Designing a nanobody against glycerol dehydratase

The surface this nanobody covers is a largely hydrophobic patch, formed by strands, loops and part of a helix, with arginines along its edge. It belongs to glycerol dehydratase from Eubacteriales Family XIII. Incertae Sedis, and the sequence used may be one domain of that protein.

Target: MLISEGSKPAIMIHVNEKFGGENILDQICHGIEEEGIPYEVKVVNGRDHIAMAYEACQTSRLGVGIGITEGYIALHYEKLEAESPLFCISTHEDMEKIRSMGTNGARLVKRMPFKNLRE

Starting nanobody: QVQLVESGGGLVQAGGSLRLSCAASGRTSGIASMGWFRQAPGKEREFVAVVITVIDIADYAHSVKGRFTISRDNAKNTVYLQMNSLKPEDTAVYYCAVDSNPQYFEDSAYWGQGTQVTVSS

The predicted pose of the binder on its target:
């Protein structure tokens, strides 16, 4: 069975239902778009950014998931342990770092060096 | 329990090179990242380099980018730091670290005993 018969491969972004930060989501999506990787956004009933990111990466055909709550953002990868996301930051970080979470999701797909989130 | 053994430190002239090695043994199946940190006298321990094992992607502190290269033996559980164009400010004790968390070398991290690197002008 060919996987390509279904939807296109995409980074999966899960946002919780109480998420009110469209600016945060927009920045993350712009980071992915700048790197040229497809993504999908889905509203889910989660409250745990890490669990949401993990489910997202398990659903993604690219193996990359992002979970966004009002307080935190997690970037996860399908081969990592569920409790150990690749990156996790507060939504109170500056917008350049928030955008870099999306950029790093795309760079993970491409196996390219990550943007440094600590600078 | 994970045991880490560093080697390769020493005294070197500025502009020279050293290669650090770190062999991990014990319960290594949960290691998600392997990295190097350093601590100069009177300073806090600082990040130098990391490789995320499941995806084999490396990252570096800005101060060493382009001069240092982290790599791993494909036989696994040994990480190297090739240090080129060394400067006196690179003088420090270098610590190997491994962690089940890919980017967070905190409570879940295991640390080596450290190896001294001294760069003389």
């Amino acid at each position: 069975m060919l996987i390509s018969e279904g939807s296109k491969p995409a980074i999966m972004i899960h946002v919780n239902e109480k998420f009110g930060g469209e600016n945060i989501l927009d920045q993350i999506c712009h980071g992915i778009e700048e790197e040229g990787i497809p993504y999908e956004v889905k509203v889910v009933n989660g409250r745990d950014h890490i669990a949401m990111a993990y489910e997202a990466c398990q659903t993604s055909r690219l193996g990359v998931g992002i979970g966004i709550t009002e307080g935190y953002i997690a970037l996860h990868y399908e081969k990592l342990e569920a409790e150990s996301p690749l990156f996790c930051i507060s939504t109170h970080e500056d917008m350049e770092k928030i955008r870099s979470m999306g950029t790093n999701g795309a760079r993970l797909v491409k196996r390219m060096p990550f943007k440094n989130l600590r600078e | 329990q994970v045991q880490l053994v560093e080697s390769g430190g020493g005294l070197v002239q500025a502009g020279g090179s050293l290669r650090l090695s770190c062999a991990a043994s014990g319960r290594t199946s949960g290691i998600a990242s392997m990295g190097w940190f350093r601590q100069a006298p009177g300073k806090e321990r600082e990040f130098v380099a990391v490789v995320i094992t499941v995806i084999d992607i490396a990252d570096y502190a800005h101060s060493v980018k382009g001069r240092f290269t982290i790599s791993r033996d494909n036989a696994k559980n040994t990480v190297y730091l090739q240090m080129n164009s060394l400067k006196p400010e690179d003088t420090a004790v270098y610590y190997c670290a491994v962690d089940s968390n890919p980017q967070y070398f905190e409570d879940s991290a295991y640390w080596g005993q450290g190896t001294q690197v001294t760069v003389s002008s």

Residues are numbered sequentially along each chain, without an antibody numbering scheme. All structures here are computed, and so is every verdict on whether a replacement strengthens, weakens or maintains binding; nothing is measured.

Two binder loops make the starting interface. In CDR2, Ile52, Val54, Ile55 and Ile57 together cover the target's Tyr77, Leu80, Leu86, Leu108, Arg111 and Phe114. In CDR3, Pro102 and Gln103 meet the target's Leu80, Ser84, Leu86, Phe87 and Arg118. Each round alters the working design, meaning the best one so far, and is compared with it.

1. The first replacement is glutamine 103 to valine, in CDR3. The glutamine packs against the target's Phe87, and its backbone hydrogen-bonds to the target's Arg118. The variant scores below the working design, and no reliable bound pose emerges. Valine is shorter and branches next to the backbone, so it may be unable to lie along Phe87 as glutamine does.

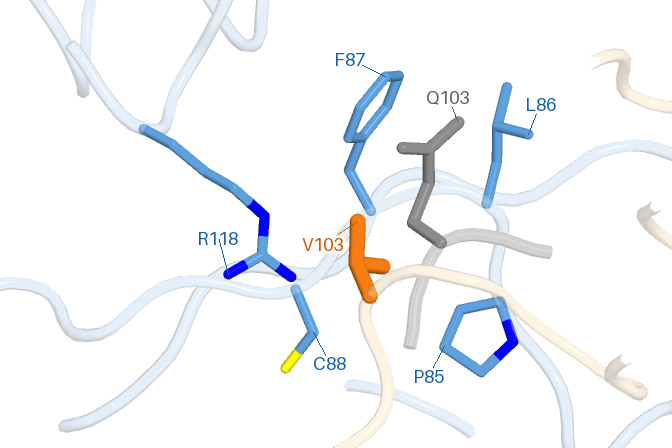
Glutamine 103 to valine near the target's Leu86, Phe87 and Arg118, with the old side chain gray, the new one orange and target residues blue. Dashes in these pictures mark polar contacts in a single prediction; the discussion ignores those that don't recur across predictions.

2. Two CDR2 replacements come together: isoleucine 52 to proline and aspartate 59 to tyrosine. Ile52 rests on the target's Leu86 and Phe114, while Asp59 only grazes Phe114. The pair scores below the working design, with its placement uncertain. Proline could distort the loop and sacrifice hydrophobic contact, but its effect cannot be separated from the tyrosine's.

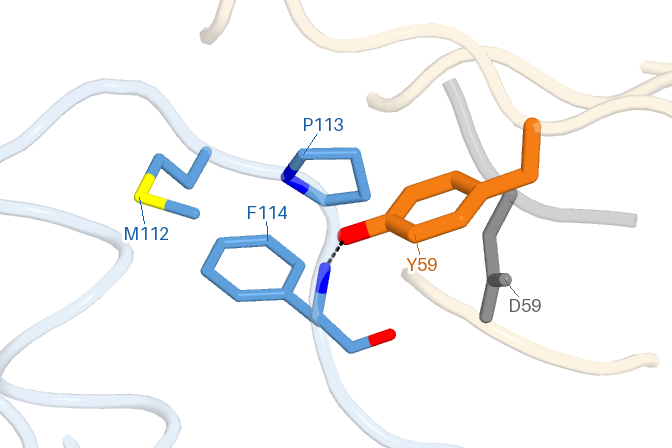
Aspartate 59 to tyrosine, with the target's Met112, Pro113 and Phe114.

3. This round changes isoleucine 57 to tryptophan, at a CDR2 position lying against the target's Arg111 and Phe114. The result scores below the working design. The prediction settles on no clear pose, perhaps because the broad, rigid indole ring does not fit where isoleucine sits.

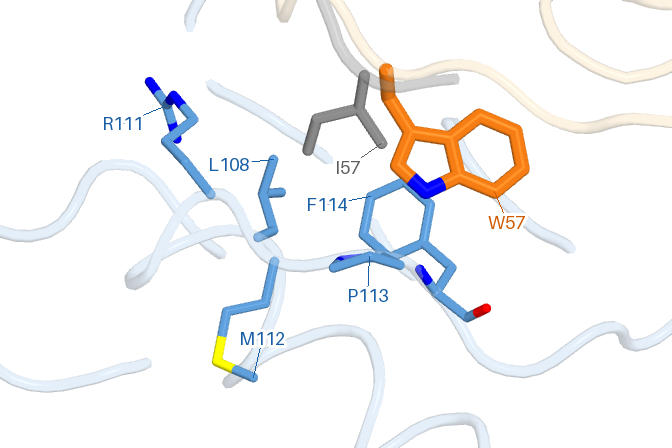
Isoleucine 57 to tryptophan, with the target's Leu108, Arg111 and Phe114.

4. In CDR1, the replacement is alanine 32 to aspartate. The alanine has no consistent contact with the target. The aspartate version scores below the working design and cannot be placed with confidence. Contacts do not explain this, though a new charge might disturb the neighboring binder loops.

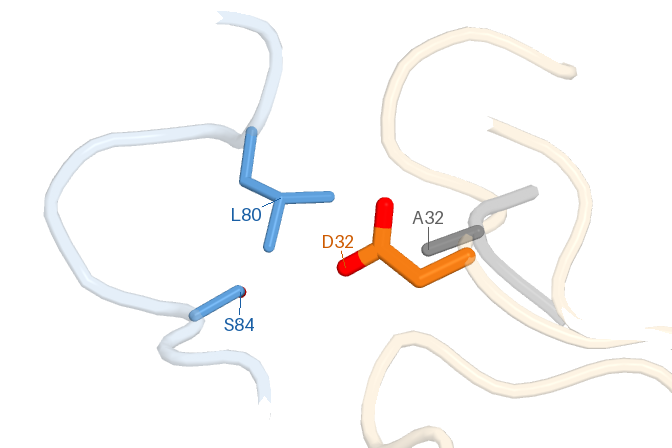
Alanine 32 to aspartate, with the target's Leu80 and Ser84.

5. Next comes isoleucine 57 to methionine, again where the binder meets the target's Arg111 and Phe114. This scores about level with the working design, which keeps its isoleucine. Methionine retains both contacts and reaches the target's Met112 and Pro113, while the binder's Ile55 loses touch with the target's Leu86. A flexible hydrophobic chain seems acceptable here, with gains and losses roughly canceling.

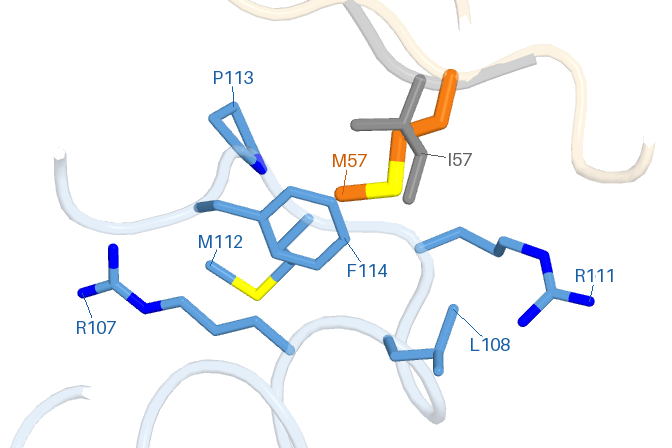
Isoleucine 57 to methionine, with the target's Arg111, Met112, Pro113 and Phe114.

6. Two CDR3 neighbors change, asparagine 101 to isoleucine and proline 102 to glutamate. Asn101 makes no lasting target contact, whereas Pro102 sits against the target's Leu80, Ser84 and Leu86. Together they score far below the working design and yield no dependable pose. A carboxylate between two leucines is plausibly costly, although the isoleucine may also contribute.

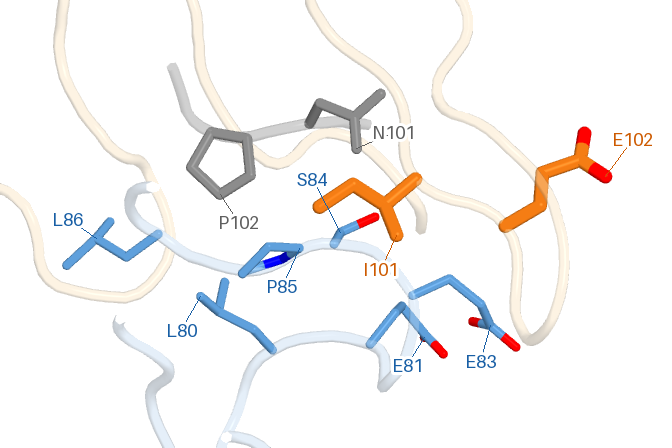
Proline 102 to glutamate and asparagine 101 to isoleucine, with the target's Leu80, Ser84 and Leu86.

7. Further along CDR3, the replacement is tyrosine 104 to leucine. The tyrosine brushes the target's Cys88 and Arg118. Leucine scores above it, and this variant becomes the working design. The new side chain only skims Arg118, so direct contacts do not account for the gain. Removing the bulky ring may let the loop settle more comfortably.

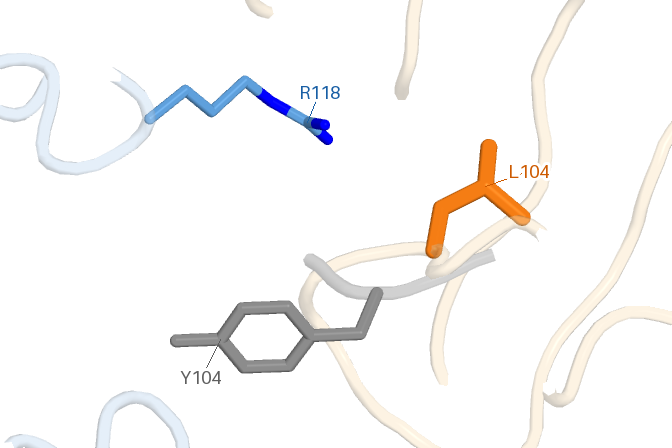
Tyrosine 104 to leucine, with the target's Arg118.

8. With Leu104 carried forward, this round tests proline 102 to leucine. The proline now touches the target's Leu80, Ser84, Pro85 and Leu86. The variant scores far below the working design, without a trustworthy pose. Since leucine is also hydrophobic, proline probably supplies something more, such as its compact shape or its restraint on the CDR3 backbone.

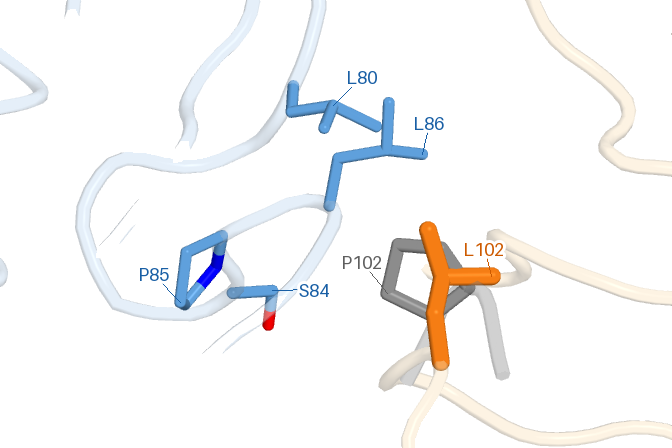
Proline 102 to leucine, with the target's Leu80, Ser84, Pro85 and Leu86.

9. One replacement is made in each contacting loop: isoleucine 57 to aspartate and glutamine 103 to phenylalanine. Ile57 lies on the target's Arg111 and Phe114. Gln103 keeps its contacts with the target's Phe87 and Arg118, and in this design also hydrogen-bonds to the backbone of Leu86. The combination scores far below the working design, and its pose is unresolved. Aspartate gives up hydrophobic surface and a phenylalanine side chain cannot hydrogen-bond, so either could be responsible.

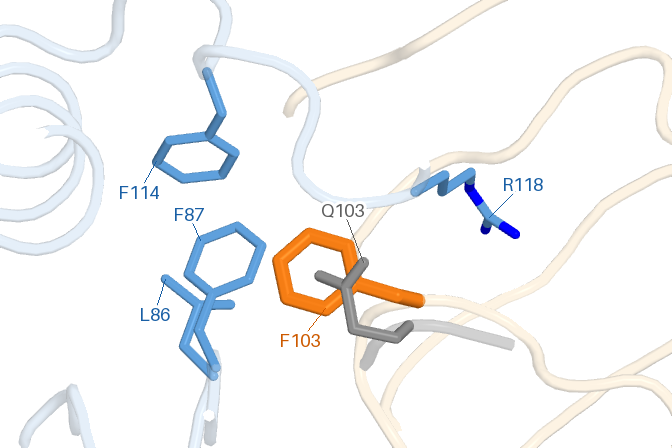
Glutamine 103 to phenylalanine, with the target's Leu86, Phe87 and Arg118.

10. This round pairs isoleucine 55 to phenylalanine with glutamine 103 to isoleucine. Ile55 nestles among the target's Tyr77, Leu108, Arg111 and Phe114, and Gln103 engages Leu86, Phe87 and Arg118. The design scores far below the working one, with no convincing placement. The ring may crowd its site and the isoleucine cannot make glutamine's side-chain bond, but this round cannot apportion the loss.

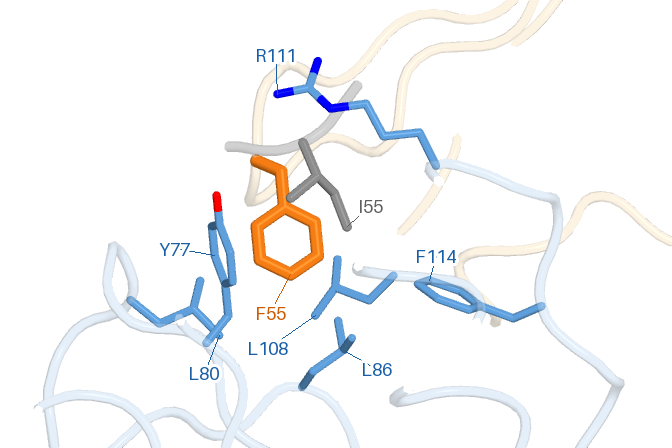
Isoleucine 55 to phenylalanine, with the target's Tyr77, Leu108, Arg111 and Phe114.

11. The next replacement is glutamine 103 to aspartate, at the residue touching the target's Leu86, Phe87 and Arg118. Aspartate scores far below glutamine, and the complex is no longer confidently predicted. Pairing with Arg118 might seem possible, but aspartate is shorter, has no side-chain hydrogen-bond donor and would bring charge against Phe87. Polarity alone is apparently insufficient.

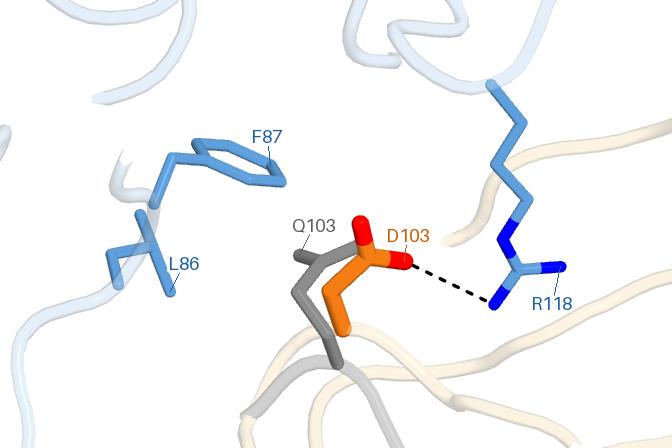
Glutamine 103 to aspartate, with the target's Leu86, Phe87 and Arg118.

12. Back in CDR2, the change is isoleucine 55 to glutamine, amid the target's Tyr77, Leu108, Arg111 and Phe114. It scores far below the working design and leaves the pose in doubt. These surroundings are mostly nonpolar, so an amide would probably shed water without finding good hydrogen-bond partners.

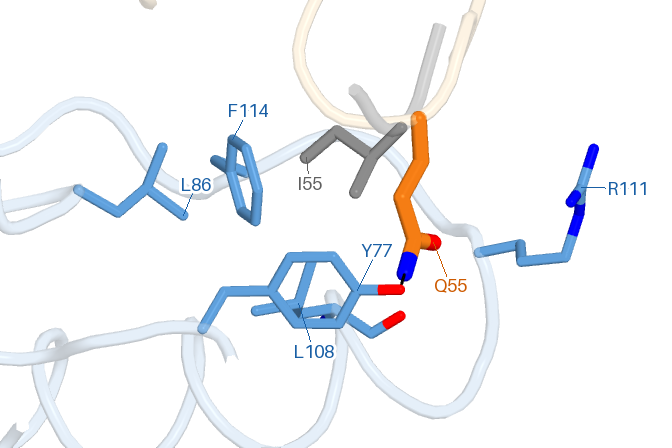
Isoleucine 55 to glutamine, with the target's Tyr77, Leu108, Arg111 and Phe114.

13. Glutamine 103 to isoleucine is now made alone, where the glutamine meets the target's Leu86, Phe87 and Arg118. The variant scores far below the working design, again lacking a firm pose. This replacement suffices for a large loss, so round 10 says little about phenylalanine at 55. The valine, aspartate and isoleucine results together suggest that position 103 needs glutamine's reach and neutral amide.

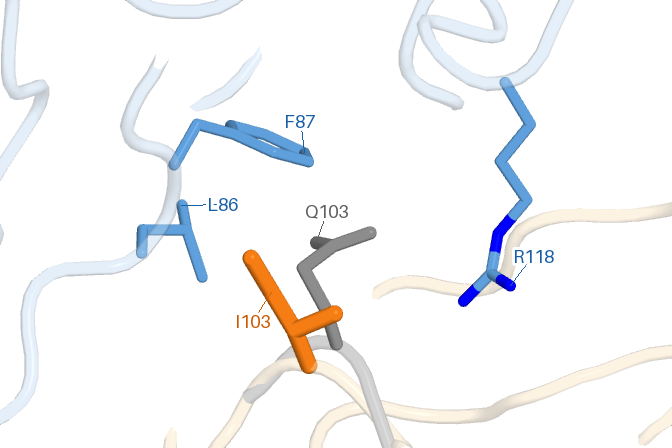
Glutamine 103 to isoleucine, with the target's Leu86, Phe87 and Arg118.

14. This round combines aspartate 59 to glutamine in CDR2 with serine 100 to arginine in CDR3. Asp59 has no steady contact at this stage, and Ser100 lightly touches the target's Ser84. The pair scores above the working design, and both replacements are kept. Gln59 packs against the target's Asn116 and hydrogen-bonds to the backbone of Leu117, while Arg100 finds no regular partner. The binder's Ala58 gains a backbone-to-backbone bond with the target's Phe114, and Ile57 reaches Pro113. Against this, the binder's Val54 and Ile55 lose the target's Tyr77 and Arg111 respectively, and framework Lys65 approaches the like-charged Arg107 of the target. The new hydrogen bonds are a plausible source of the gain, but neither replacement is tested alone.

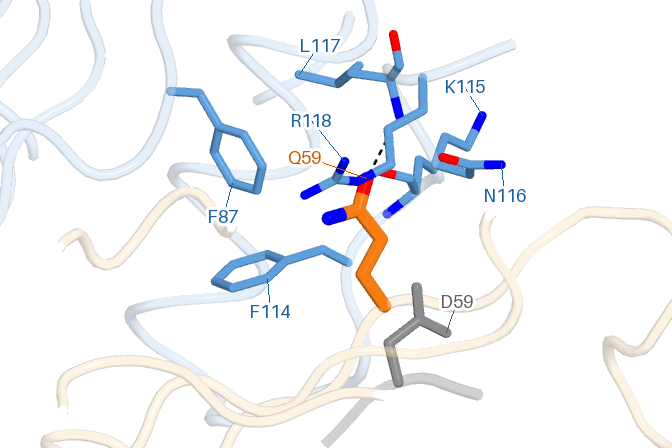
Aspartate 59 to glutamine, with the target's Phe114, Asn116, Leu117 and Arg118.

15. On this new background comes isoleucine 57 to lysine. The isoleucine now packs against the target's Leu108, Arg111, Pro113 and Phe114. Lysine scores far below it, and no secure pose is found. Methionine's earlier result suggests that a long chain is tolerable, so the likelier problem is positive charge on a hydrophobic patch beside Arg111.

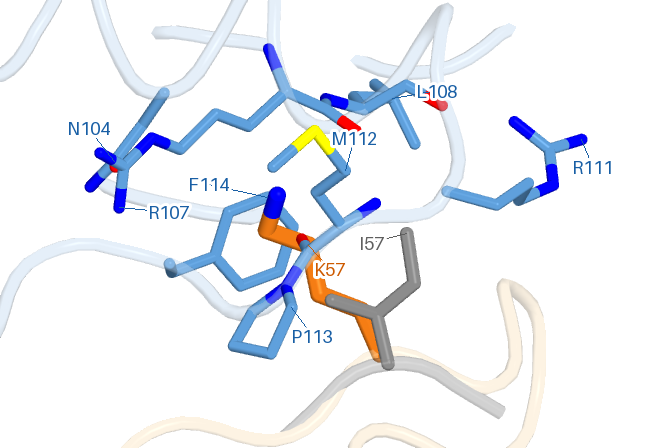
Isoleucine 57 to lysine, with the target's Arg107, Leu108, Arg111, Pro113 and Phe114.

16. The replacements here are proline 102 to methionine and glutamine 103 to isoleucine. Pro102 contacts the target's Leu80, Ser84 and Leu86, and Gln103 lies against Leu86 and Phe87. The double variant scores far below the working design, with no well-defined pose. Isoleucine at 103 was already costly alone, so methionine's share is unknown.

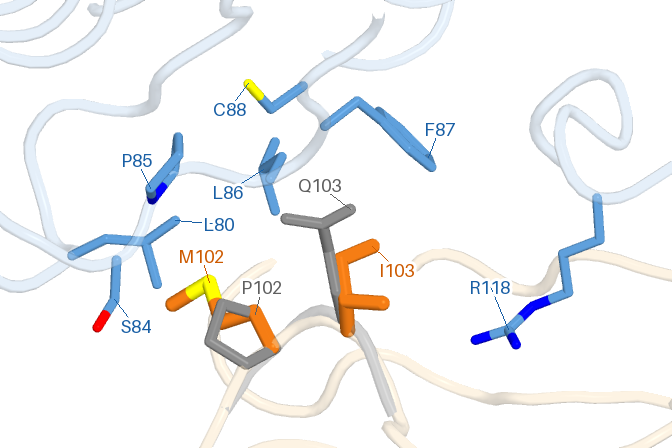
Proline 102 to methionine and glutamine 103 to isoleucine, with the target's Leu80, Ser84, Leu86 and Phe87.

17. Another CDR3 replacement is leucine 104 to serine. In the working design, the leucine's backbone hydrogen-bonds to the target's Arg118. Serine scores below leucine. It holds no steady contact, and CDR2 shifts too: Ile52 loses the target's Phe114, Ile55 trades Leu86 for Arg111, and Gln59 moves its bond from the backbone of Leu117 to that of Lys115. With both tyrosine and serine trailing leucine, a medium-sized hydrophobic residue may position the loop best.

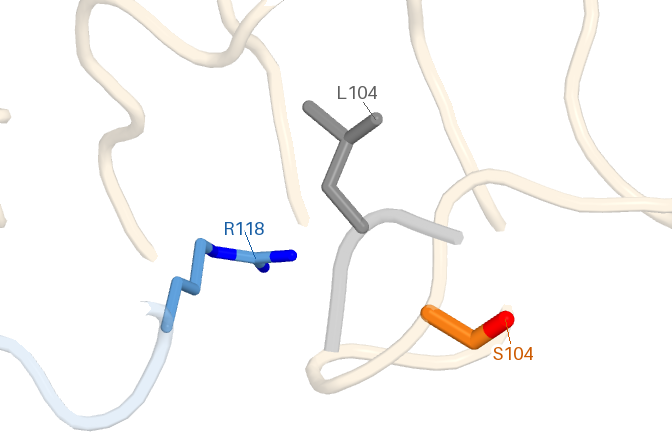
Leucine 104 to serine, with the target's Arg118.

18. This round changes valine 50 to leucine, at a CDR2 position with no consistent target contact. The variant scores above the working design and takes its place. Leu50 only just reaches the target's Arg118, but the binder's Val54 regains the target's Tyr77, and the backbone of Gln103 bonds to Arg118 again. The benefit is probably indirect, with the larger side chain supporting the contacting loops.

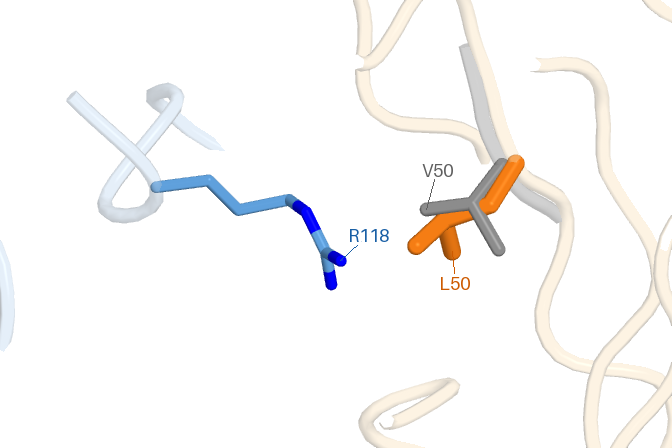
Valine 50 to leucine, with the target's Arg118.

The best design overall is that of round 18, which carries Leu50, Gln59, Arg100 and Leu104. It scores far above the starting nanobody, and its interface is predicted with confidence.

Final nanobody: QVQLVESGGGLVQAGGSLRLSCAASGRTSGIASMGWFRQAPGKEREFVALVITVIDIAQYAHSVKGRFTISRDNAKNTVYLQMNSLKPEDTAVYYCAVDRNPQLFEDSAYWGQGTQVTVSS

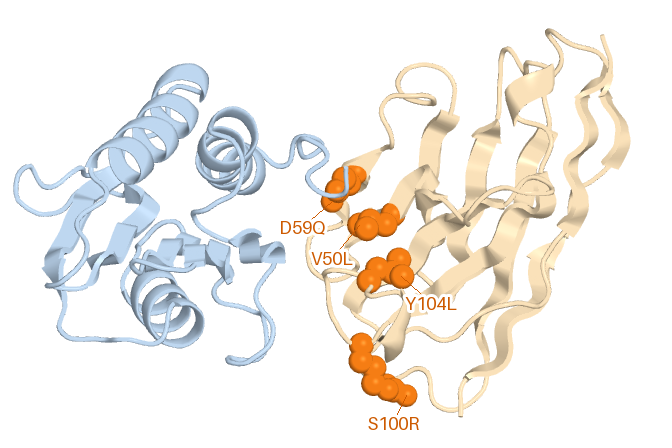
The whole final complex, with the target pale blue, the binder pale orange and side chains that differ from the start as orange spheres.

Against this target, the predictions favor a hydrophobic CDR2, with isoleucines at 52, 55 and 57 covering the target's Tyr77, Leu86, Leu108, Pro113 and Phe114, and Val54 beside Tyr77 and Lys79. Methionine is tolerated at 57. In CDR3 they favor proline at 102, against the target's Leu80, Ser84 and Leu86, and glutamine at 103, which packs on Leu86 and Phe87 and in the final model hydrogen-bonds to the backbone of Pro85.

The predicted gains come around this core, near the target's C-terminal residues. Leucine is preferred at 50 and 104, and the backbones of binder residues 103 and 104 bond to the target's Arg118. Glutamine at 59, introduced together with Arg100, bonds to the backbone of the target's Leu117 and joins framework Phe47 in packing against Asn116 and Arg118.

The predictions argue against glutamine at 55, lysine or tryptophan at 57, aspartate at 32, leucine at 102, serine at 104, and valine, isoleucine or aspartate at 103. They favor preserving the close-fitting core and refining the residues around it.